The starting design is a 66-residue minibinder that lays two helices, and the loop between them, against a bacterial DNA-binding transcriptional regulator of the MerR family.

Target sequence: MEYTIRQVAEMVDLTTYTLRYYEKEGLLPFIERNEHGNRIFKDNDIEWVQLVCCLRDTGMPIAEIKDYVDLCRVGDETTEQRRQIILEHKLKVEQKIEKMKQSLVKINKKLKCYNNLTIKEETDVCNPNYKIND

Starting binder: MTPREQLVAEDREGVRTVIRTFDEAQARPILEFMFKEMEGEGMTDEAAELRREAEALLAERARRAQ

The two are predicted to dock like this:
Amino acid sequence: MEYTIRQVAEMVDLTTYTLRYYEKEGLLPFIERNEHGNRIFKDNDIEWVQLVCCLRDTGMPIAEIKDYVDLCRVGDETTEQRRQIILEHKLKVEQKIEKMKQSLVKINKKLKCYNNLTIKEETDVCNPNYKIND
Amino acid sequence: MTPREQLVAEDREGVRTVIRTFDEAQARPILEFMFKEMEGEGMTDEAAELRREAEALLAERARRAQ
């Protein structure tokens, strides 16, 4: 299948400006153009765009993604280097997930406070703005 | 609505989409690229207006995150 940039943007929930920006920054080096100068995306290009989106969504800087793409263009001799880039990113993402889990523990404790609140209490002790009556 | 007004309306919606999709650090380079493209198409006044709108939207989001 061949896709226009507008179709691809819709498929990945981005704007055409975002995809053109990614191309300008060297993240999408394999996109062909037809005889009229219009971009033609193929199925493999869609998979590539989706990978770039994933890396950006999980916080990989554009410069690092470009380094990865440049290594892809070199070929098989860079396979281990490319693996290391992805591994290091995976570890960073795992650290973010762990931080989110710890934050959720605190949120669950706060929710438990509210679920246990009784009508006999004179003040809402779950409210950080709580004050003891003088 | 004229064709030029339709293009600006589409670009205005694009600004909102970029801001909804990305945090500020990611959104700003994309927005700047967009505005430079608009200027290259002769839409300098429209780009300036959308820049002001983008700054307002980013500022509003930052206030809500406090």

The binder's second helix supplies much of the contact. Its Pro29, Ile30 and Phe33 gather around target Tyr21, Met34 and Glu37 lie against target Tyr17, and Gln26 reaches target Arg56. From the first helix, Asp11 hydrogen-bonds to target Tyr17 and Thr17 rests on target Thr15, while Phe22 in the loop covers target Leu14 and Thr18.

All structures and outcomes here are computed, and none has been checked by experiment. Each variant makes one mutation in the baseline, the best binder so far.

What happens with Pro29→Ser, which replaces a ring resting on target Tyr21?

Result: The variant ranks worse, and no reliable pose emerges. Proline probably offers the tyrosine a nonpolar surface that small, polar serine cannot match.

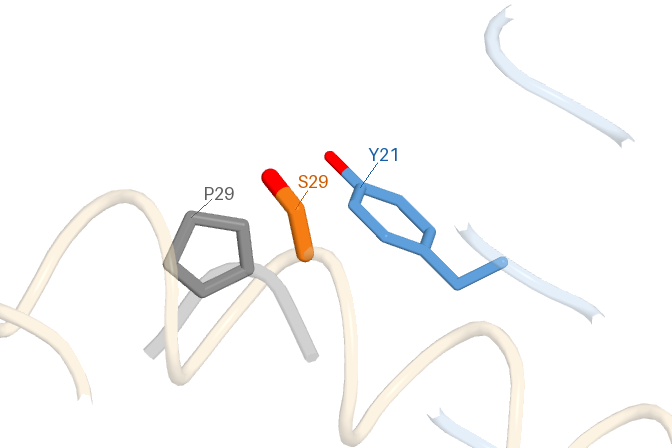
Pro29→Ser beside target Tyr21, with the old side chain in gray, the new one in orange and target residues in blue. Throughout, dashed lines are the polar contacts of just the one model drawn; the description keeps to bonds found in a majority of the models.

Binder Met34 lies against target Tyr17. How does Met34→Ile fare?

Result: It is predicted to be deleterious, and the binder cannot be placed with confidence. Both residues are hydrophobic, so methionine's length and flexibility may be what counts.

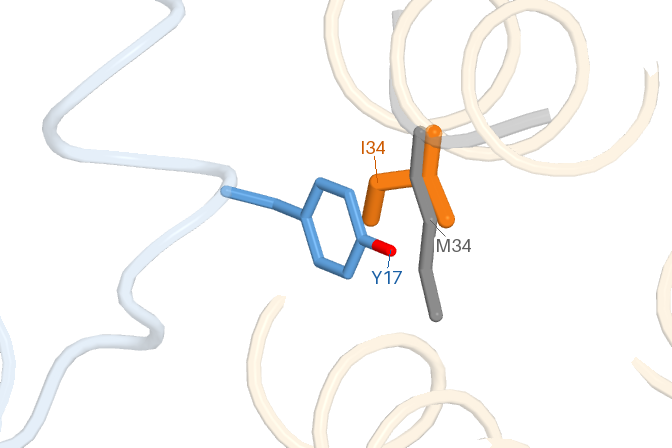
Met34→Ile next to target Tyr17.

Binder Gln26 leans on target Arg56 and hydrogen-bonds to its backbone. What does Gln26→Ala do?

Result: The ranking hardly moves, and the baseline stays. Alanine only grazes target Arg56, suggesting that the glutamine's hydrogen bond contributes little.

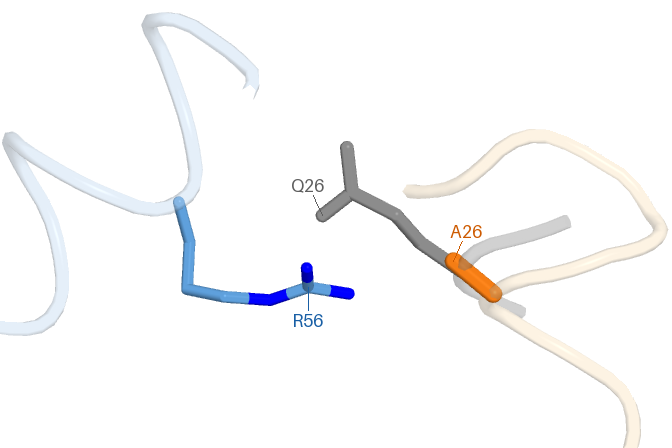
Gln26→Ala alongside target Arg56.

What about Phe22→His, in the loop where the phenyl ring covers target Leu14 and Thr18?

Result: This variant ranks better and becomes the baseline. His22 hydrogen-bonds to target Tyr22. Nearby, binder Thr17 and Thr21 settle against target Leu14, and binder Arg20 forms a salt bridge with target Asp13. A smaller ring with polar nitrogens seems to suit the tyrosine while letting the first helix engage more fully.

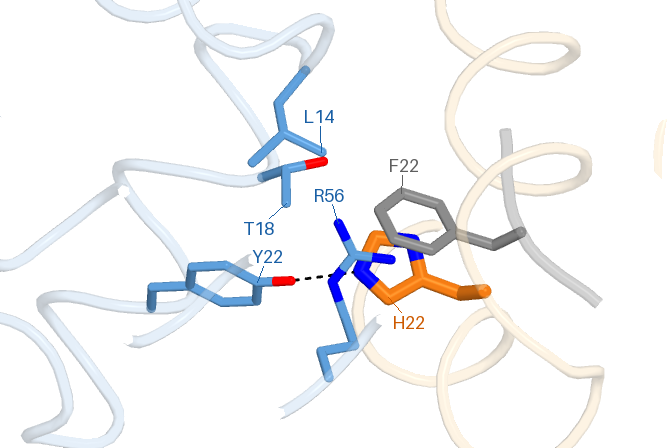
Phe22→His among target Leu14, Thr18, Tyr22 and Arg56.

In the first helix, Val18 only brushes target Thr15 and Thr18. What follows from Val18→Ala?

Result: The design ranks far worse and has no dependable pose. Such light contacts do not explain so large a drop, though valine may fill space that keeps the helix seated.

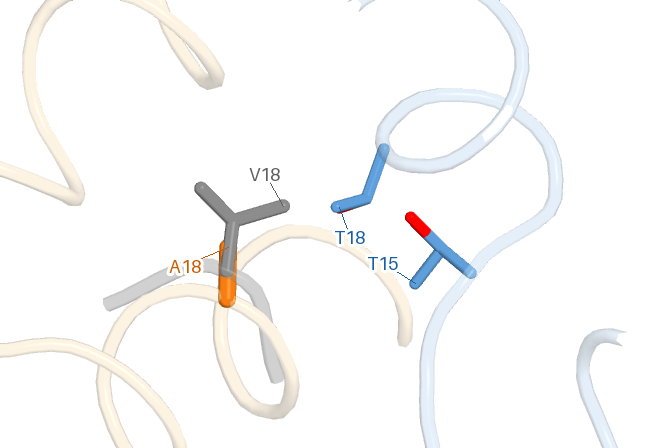
Val18→Ala near target Thr15 and Thr18.

And Val18→Ile, which adds a carbon to the side chain skimming those two threonines?

Result: The mutation is predicted to be beneficial and is carried forward. Ile18 sits against target Thr15, so the extra nonpolar bulk plausibly closes a small gap.

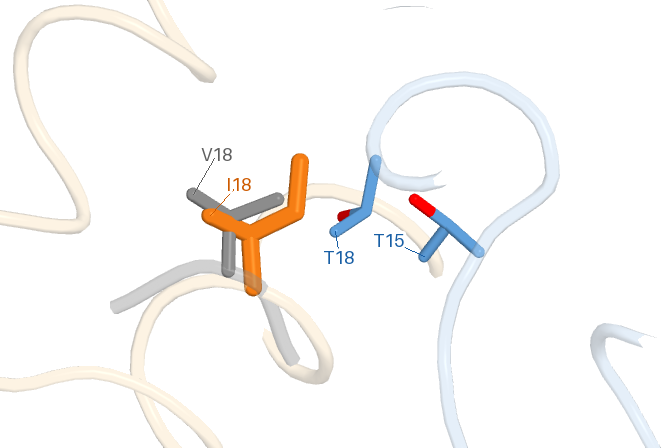
Val18→Ile with target Thr15 and Thr18.

One helical turn earlier, binder Gly14 makes only glancing contact with target Thr15. What does Gly14→Asp bring?

Result: It ranks better, and Asp14 joins the baseline. The new side chain lies against target Thr15 and Tyr17, and binder His22 gains contact with target Thr18. Besides adding surface, aspartate may suit this spot because it is near the start of a target helix, where negative charge is often favorable.

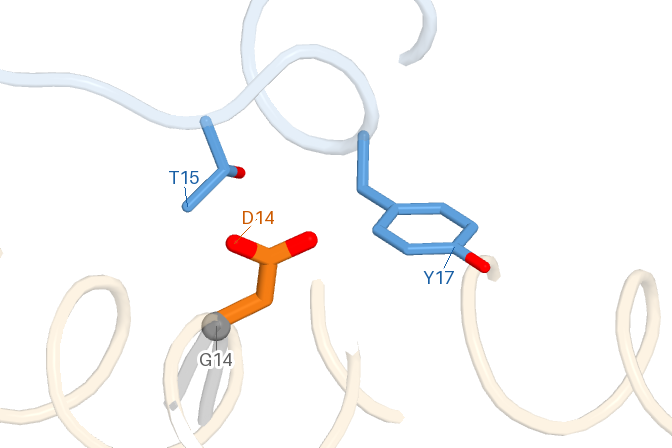
Gly14→Asp facing target Thr15 and Tyr17.

How does Asp14→Gln compare, with a longer, uncharged side chain replacing the one against target Thr15 and Tyr17?

Result: It is predicted to be strongly deleterious. Gln14 keeps both contacts and adds hydrogen bonds to target Thr16, while binder Gln26 reaches target Ile62. However, binder Asp11 loses its hold on target Tyr17. The new bonds may come at the price of a shifted fit.

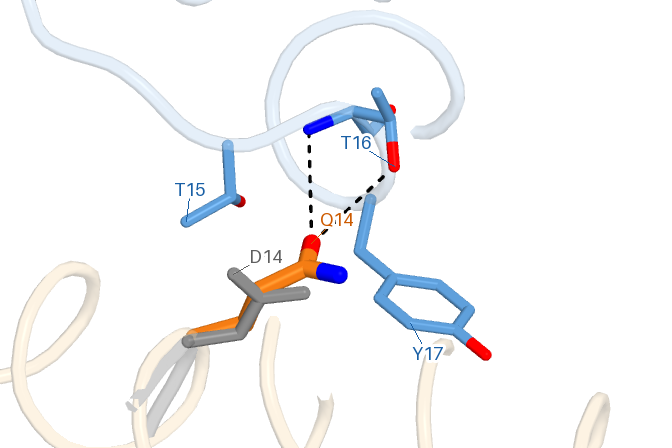
Asp14→Gln beside target Thr15, Thr16 and Tyr17.

In the current baseline, Ile18 lightly touches target Thr15, Tyr17 and Thr18. What is the effect of Ile18→Gln?

Result: The variant ranks far worse, with no trustworthy pose. A polar amide is probably a poor match for a space that suits a branched hydrocarbon.

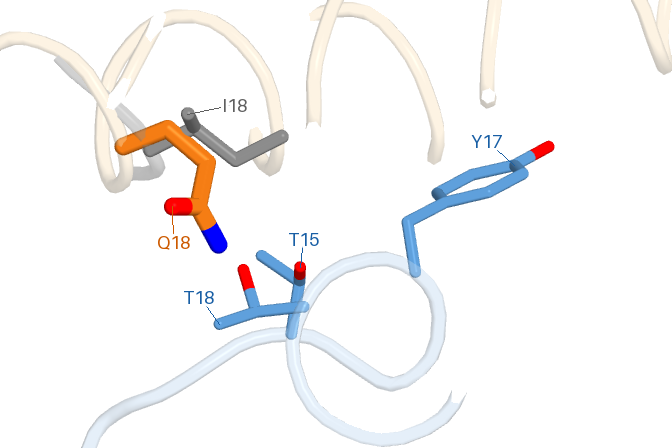
Ile18→Gln, overlaid on the earlier design's pose, near target Thr15, Tyr17 and Thr18.

Binder His22 now contacts target Thr18 and Arg56 and hydrogen-bonds to target Tyr22. Where does His22→Gln land?

Result: It ranks worse. Gln22 merely skims target Leu14, Thr18 and Tyr22. Binder Thr17 and Thr21 leave target Leu14, and the Thr21 backbone loses a hydrogen bond to target Arg56. Histidine's rigid ring may organize this corner in a way a flexible amide cannot.

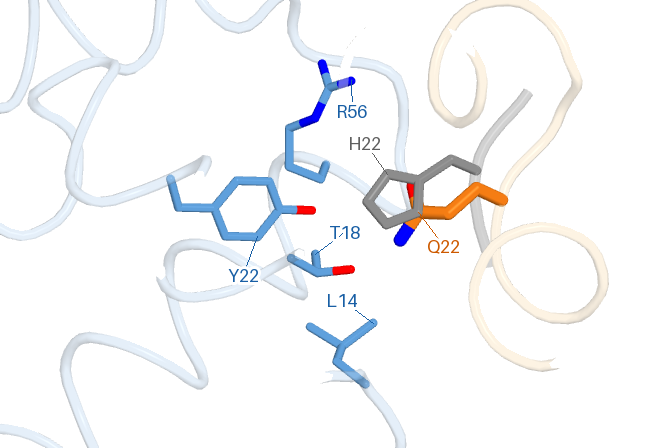
His22→Gln amid target Leu14, Thr18, Tyr22 and Arg56.

Glu39, on the binder's second helix, has no consistent contact with the target. What does the charge reversal Glu39→Arg do?

Result: The prediction is neutral, and the mutation is not kept. Arg39 finds no steady partner either, which likely explains the tolerance, although binder His22 loses contact with target Thr18.

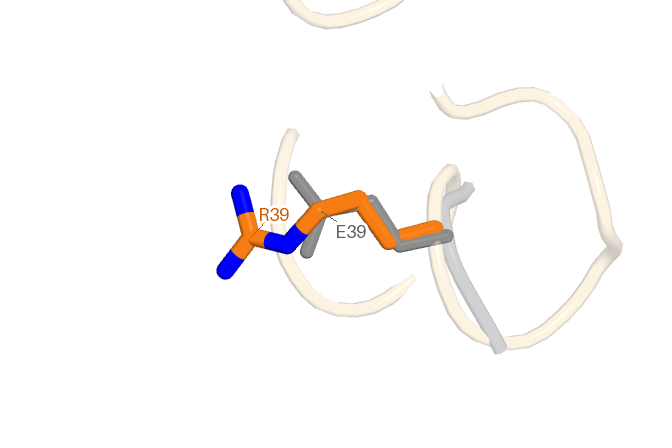
Glu39→Arg, with no target residue close enough to be drawn.

Binder Asp11 both touches target Tyr17 and hydrogen-bonds to it. What if Asp11→Asn removes its charge?

Result: The two designs rank about the same, so Asp11 stays. Asn11 retains the hydrogen bond, suggesting that the charge is dispensable here.

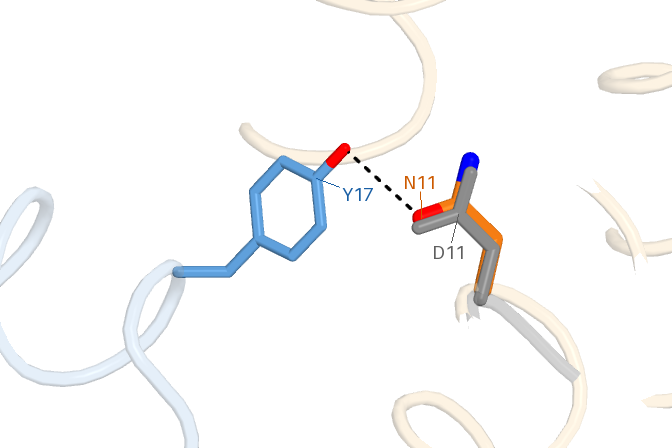
Asp11→Asn next to target Tyr17.

What comes of Met34→Val, which shortens and branches the side chain lying on target Tyr17?

Result: This one ranks far worse. Val34 still meets the tyrosine, and binder Phe33 and Glu37 gain contact with it, so the contacts alone do not explain the drop. As with isoleucine, branching close to the backbone may fit this helical position poorly.

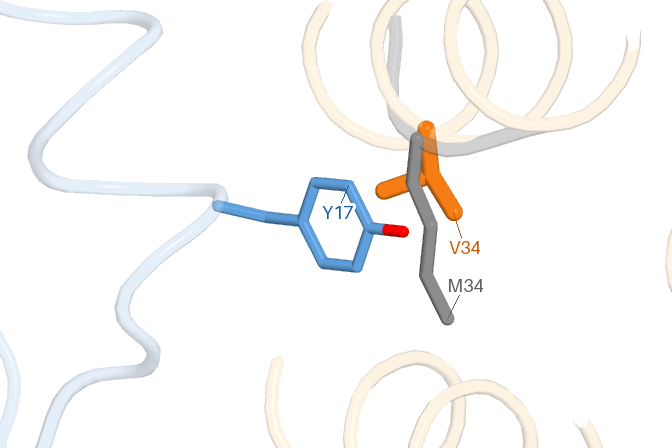
Met34→Val alongside target Tyr17.

Back at the aspartate against target Thr15 and Tyr17, how does Asp14→Pro perform?

Result: A strongly deleterious effect is predicted. Pro14 scarcely reaches target Thr15, binder Asp11 parts from target Tyr17, and binder His22 leaves target Thr18, although binder Gln26 picks up target Ile62. Proline lacks a backbone amide hydrogen and may distort the first helix.

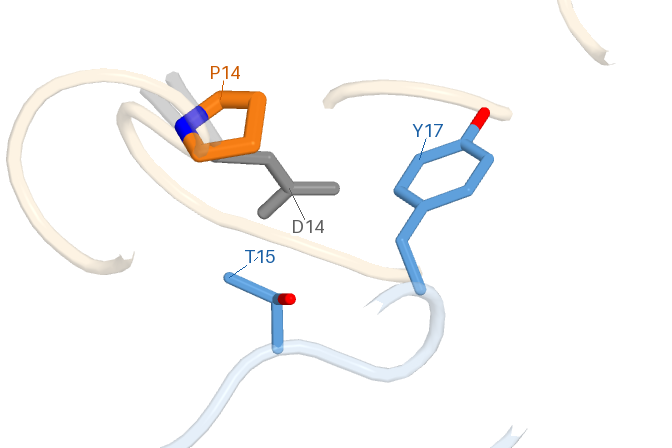
Asp14→Pro near target Thr15 and Tyr17.

What happens when Asp11→Tyr puts an aromatic ring in place of the acid hydrogen-bonded to target Tyr17?

Result: The design ranks far worse. Tyr11 touches the target tyrosine without the hydrogen bond, and binder Asp14 loses contact with that ring. The bulky newcomer may crowd the site.

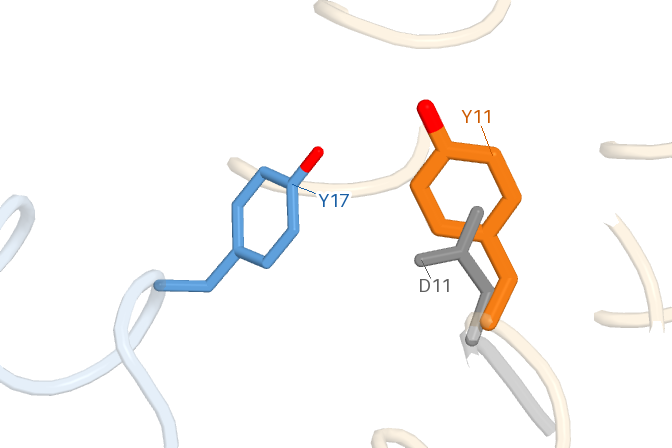
Asp11→Tyr facing target Tyr17.

How about Asp14→Leu, offering target Thr15 and Tyr17 a nonpolar neighbor shaped much like the aspartate they touch?

Result: Leucine ranks far worse despite keeping both contacts. Binder Asp11 separates from target Tyr17 and binder Thr17 from target Leu14, while binder Gln26 and Glu37 gain contact with target Ile62 and Tyr17, respectively. Glutamine, proline and leucine all unsettle the first helix's contacts, which points to a need for a short, negatively charged side chain.

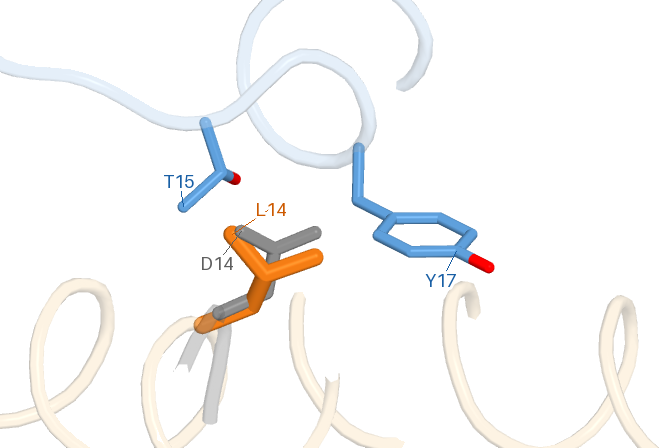
Asp14→Leu with target Thr15 and Tyr17.

Met34→Lys keeps a long, unbranched chain where methionine meets target Tyr17, but adds a positive charge. How does it rank?

Result: Far worse than the baseline. Lys34 still lies on the tyrosine, but binder Asp11 loses both its contact and its hydrogen bond there. Length is apparently insufficient, and a charge may be costly in this partly covered spot.

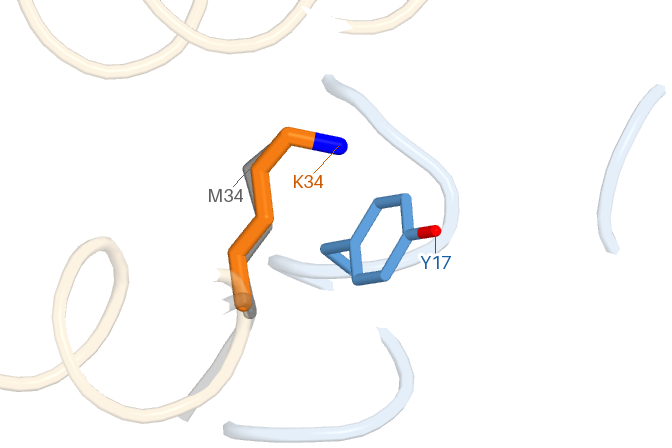
Met34→Lys beside target Tyr17.

What does Asp11→Leu do, swapping the hydrogen-bond partner of target Tyr17 for a hydrocarbon?

Result: It is predicted to be neutral and is not adopted. Leu11 rests on the tyrosine without a hydrogen bond, and binder Asp14 loses contact with the ring. Asp11→Tyr has the same losses, so its poor ranking more likely reflects size or shape.

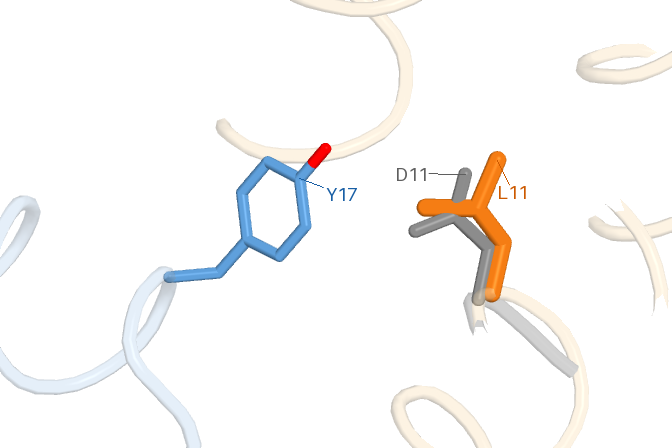
Asp11→Leu next to target Tyr17.

The best design overall carries Phe22→His, Val18→Ile and Gly14→Asp. It ranks far better than the start and has a confidently predicted interface.

Final binder: MTPREQLVAEDREDVRTIIRTHDEAQARPILEFMFKEMEGEGMTDEAAELRREAEALLAERARRAQ

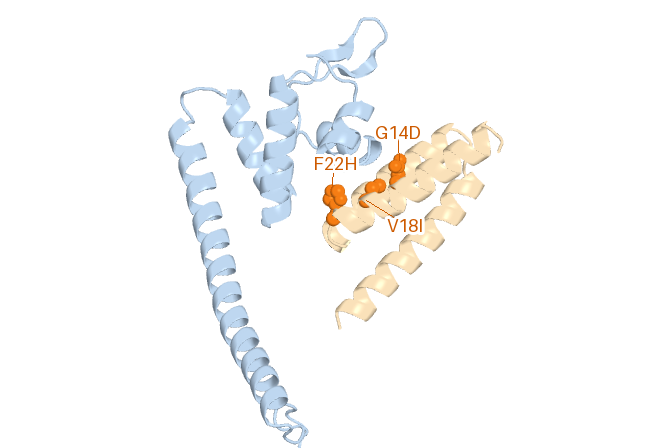
The whole final complex, with the target in pale blue, the binder in pale orange and the changed side chains Asp14, Ile18 and His22 as orange spheres.

So what does this target want from a binder? The predictions favor a nonpolar face on the second helix, with Pro29, Ile30 and Phe33 around target Tyr21 and a long, flexible, uncharged Met34 on target Tyr17. Ile30 and Phe33 are not varied, so their role is inferred from contacts alone. On the first helix, the preference is for a short, acidic Asp14 against target Thr15 and Tyr17, backed by a branched, hydrophobic Ile18. In the loop, it is for His22, a compact ring that hydrogen-bonds to target Tyr22. Modelled salt bridges flank this core, from binder Arg20 to target Asp13 and from binder Glu37 to target Arg20.

There is some freedom elsewhere in the binder: position 11 accepts asparagine or leucine, 26 accepts alanine, and 39 accepts arginine. The predictions argue against tyrosine at 11; glutamine, proline or leucine at 14; a very small or polar residue at 18; glutamine at 22; serine at 29; and isoleucine, valine or lysine at 34. They favor side chains that fit while preserving their neighbors' contacts, since even a variant that adds hydrogen bonds can rank far worse.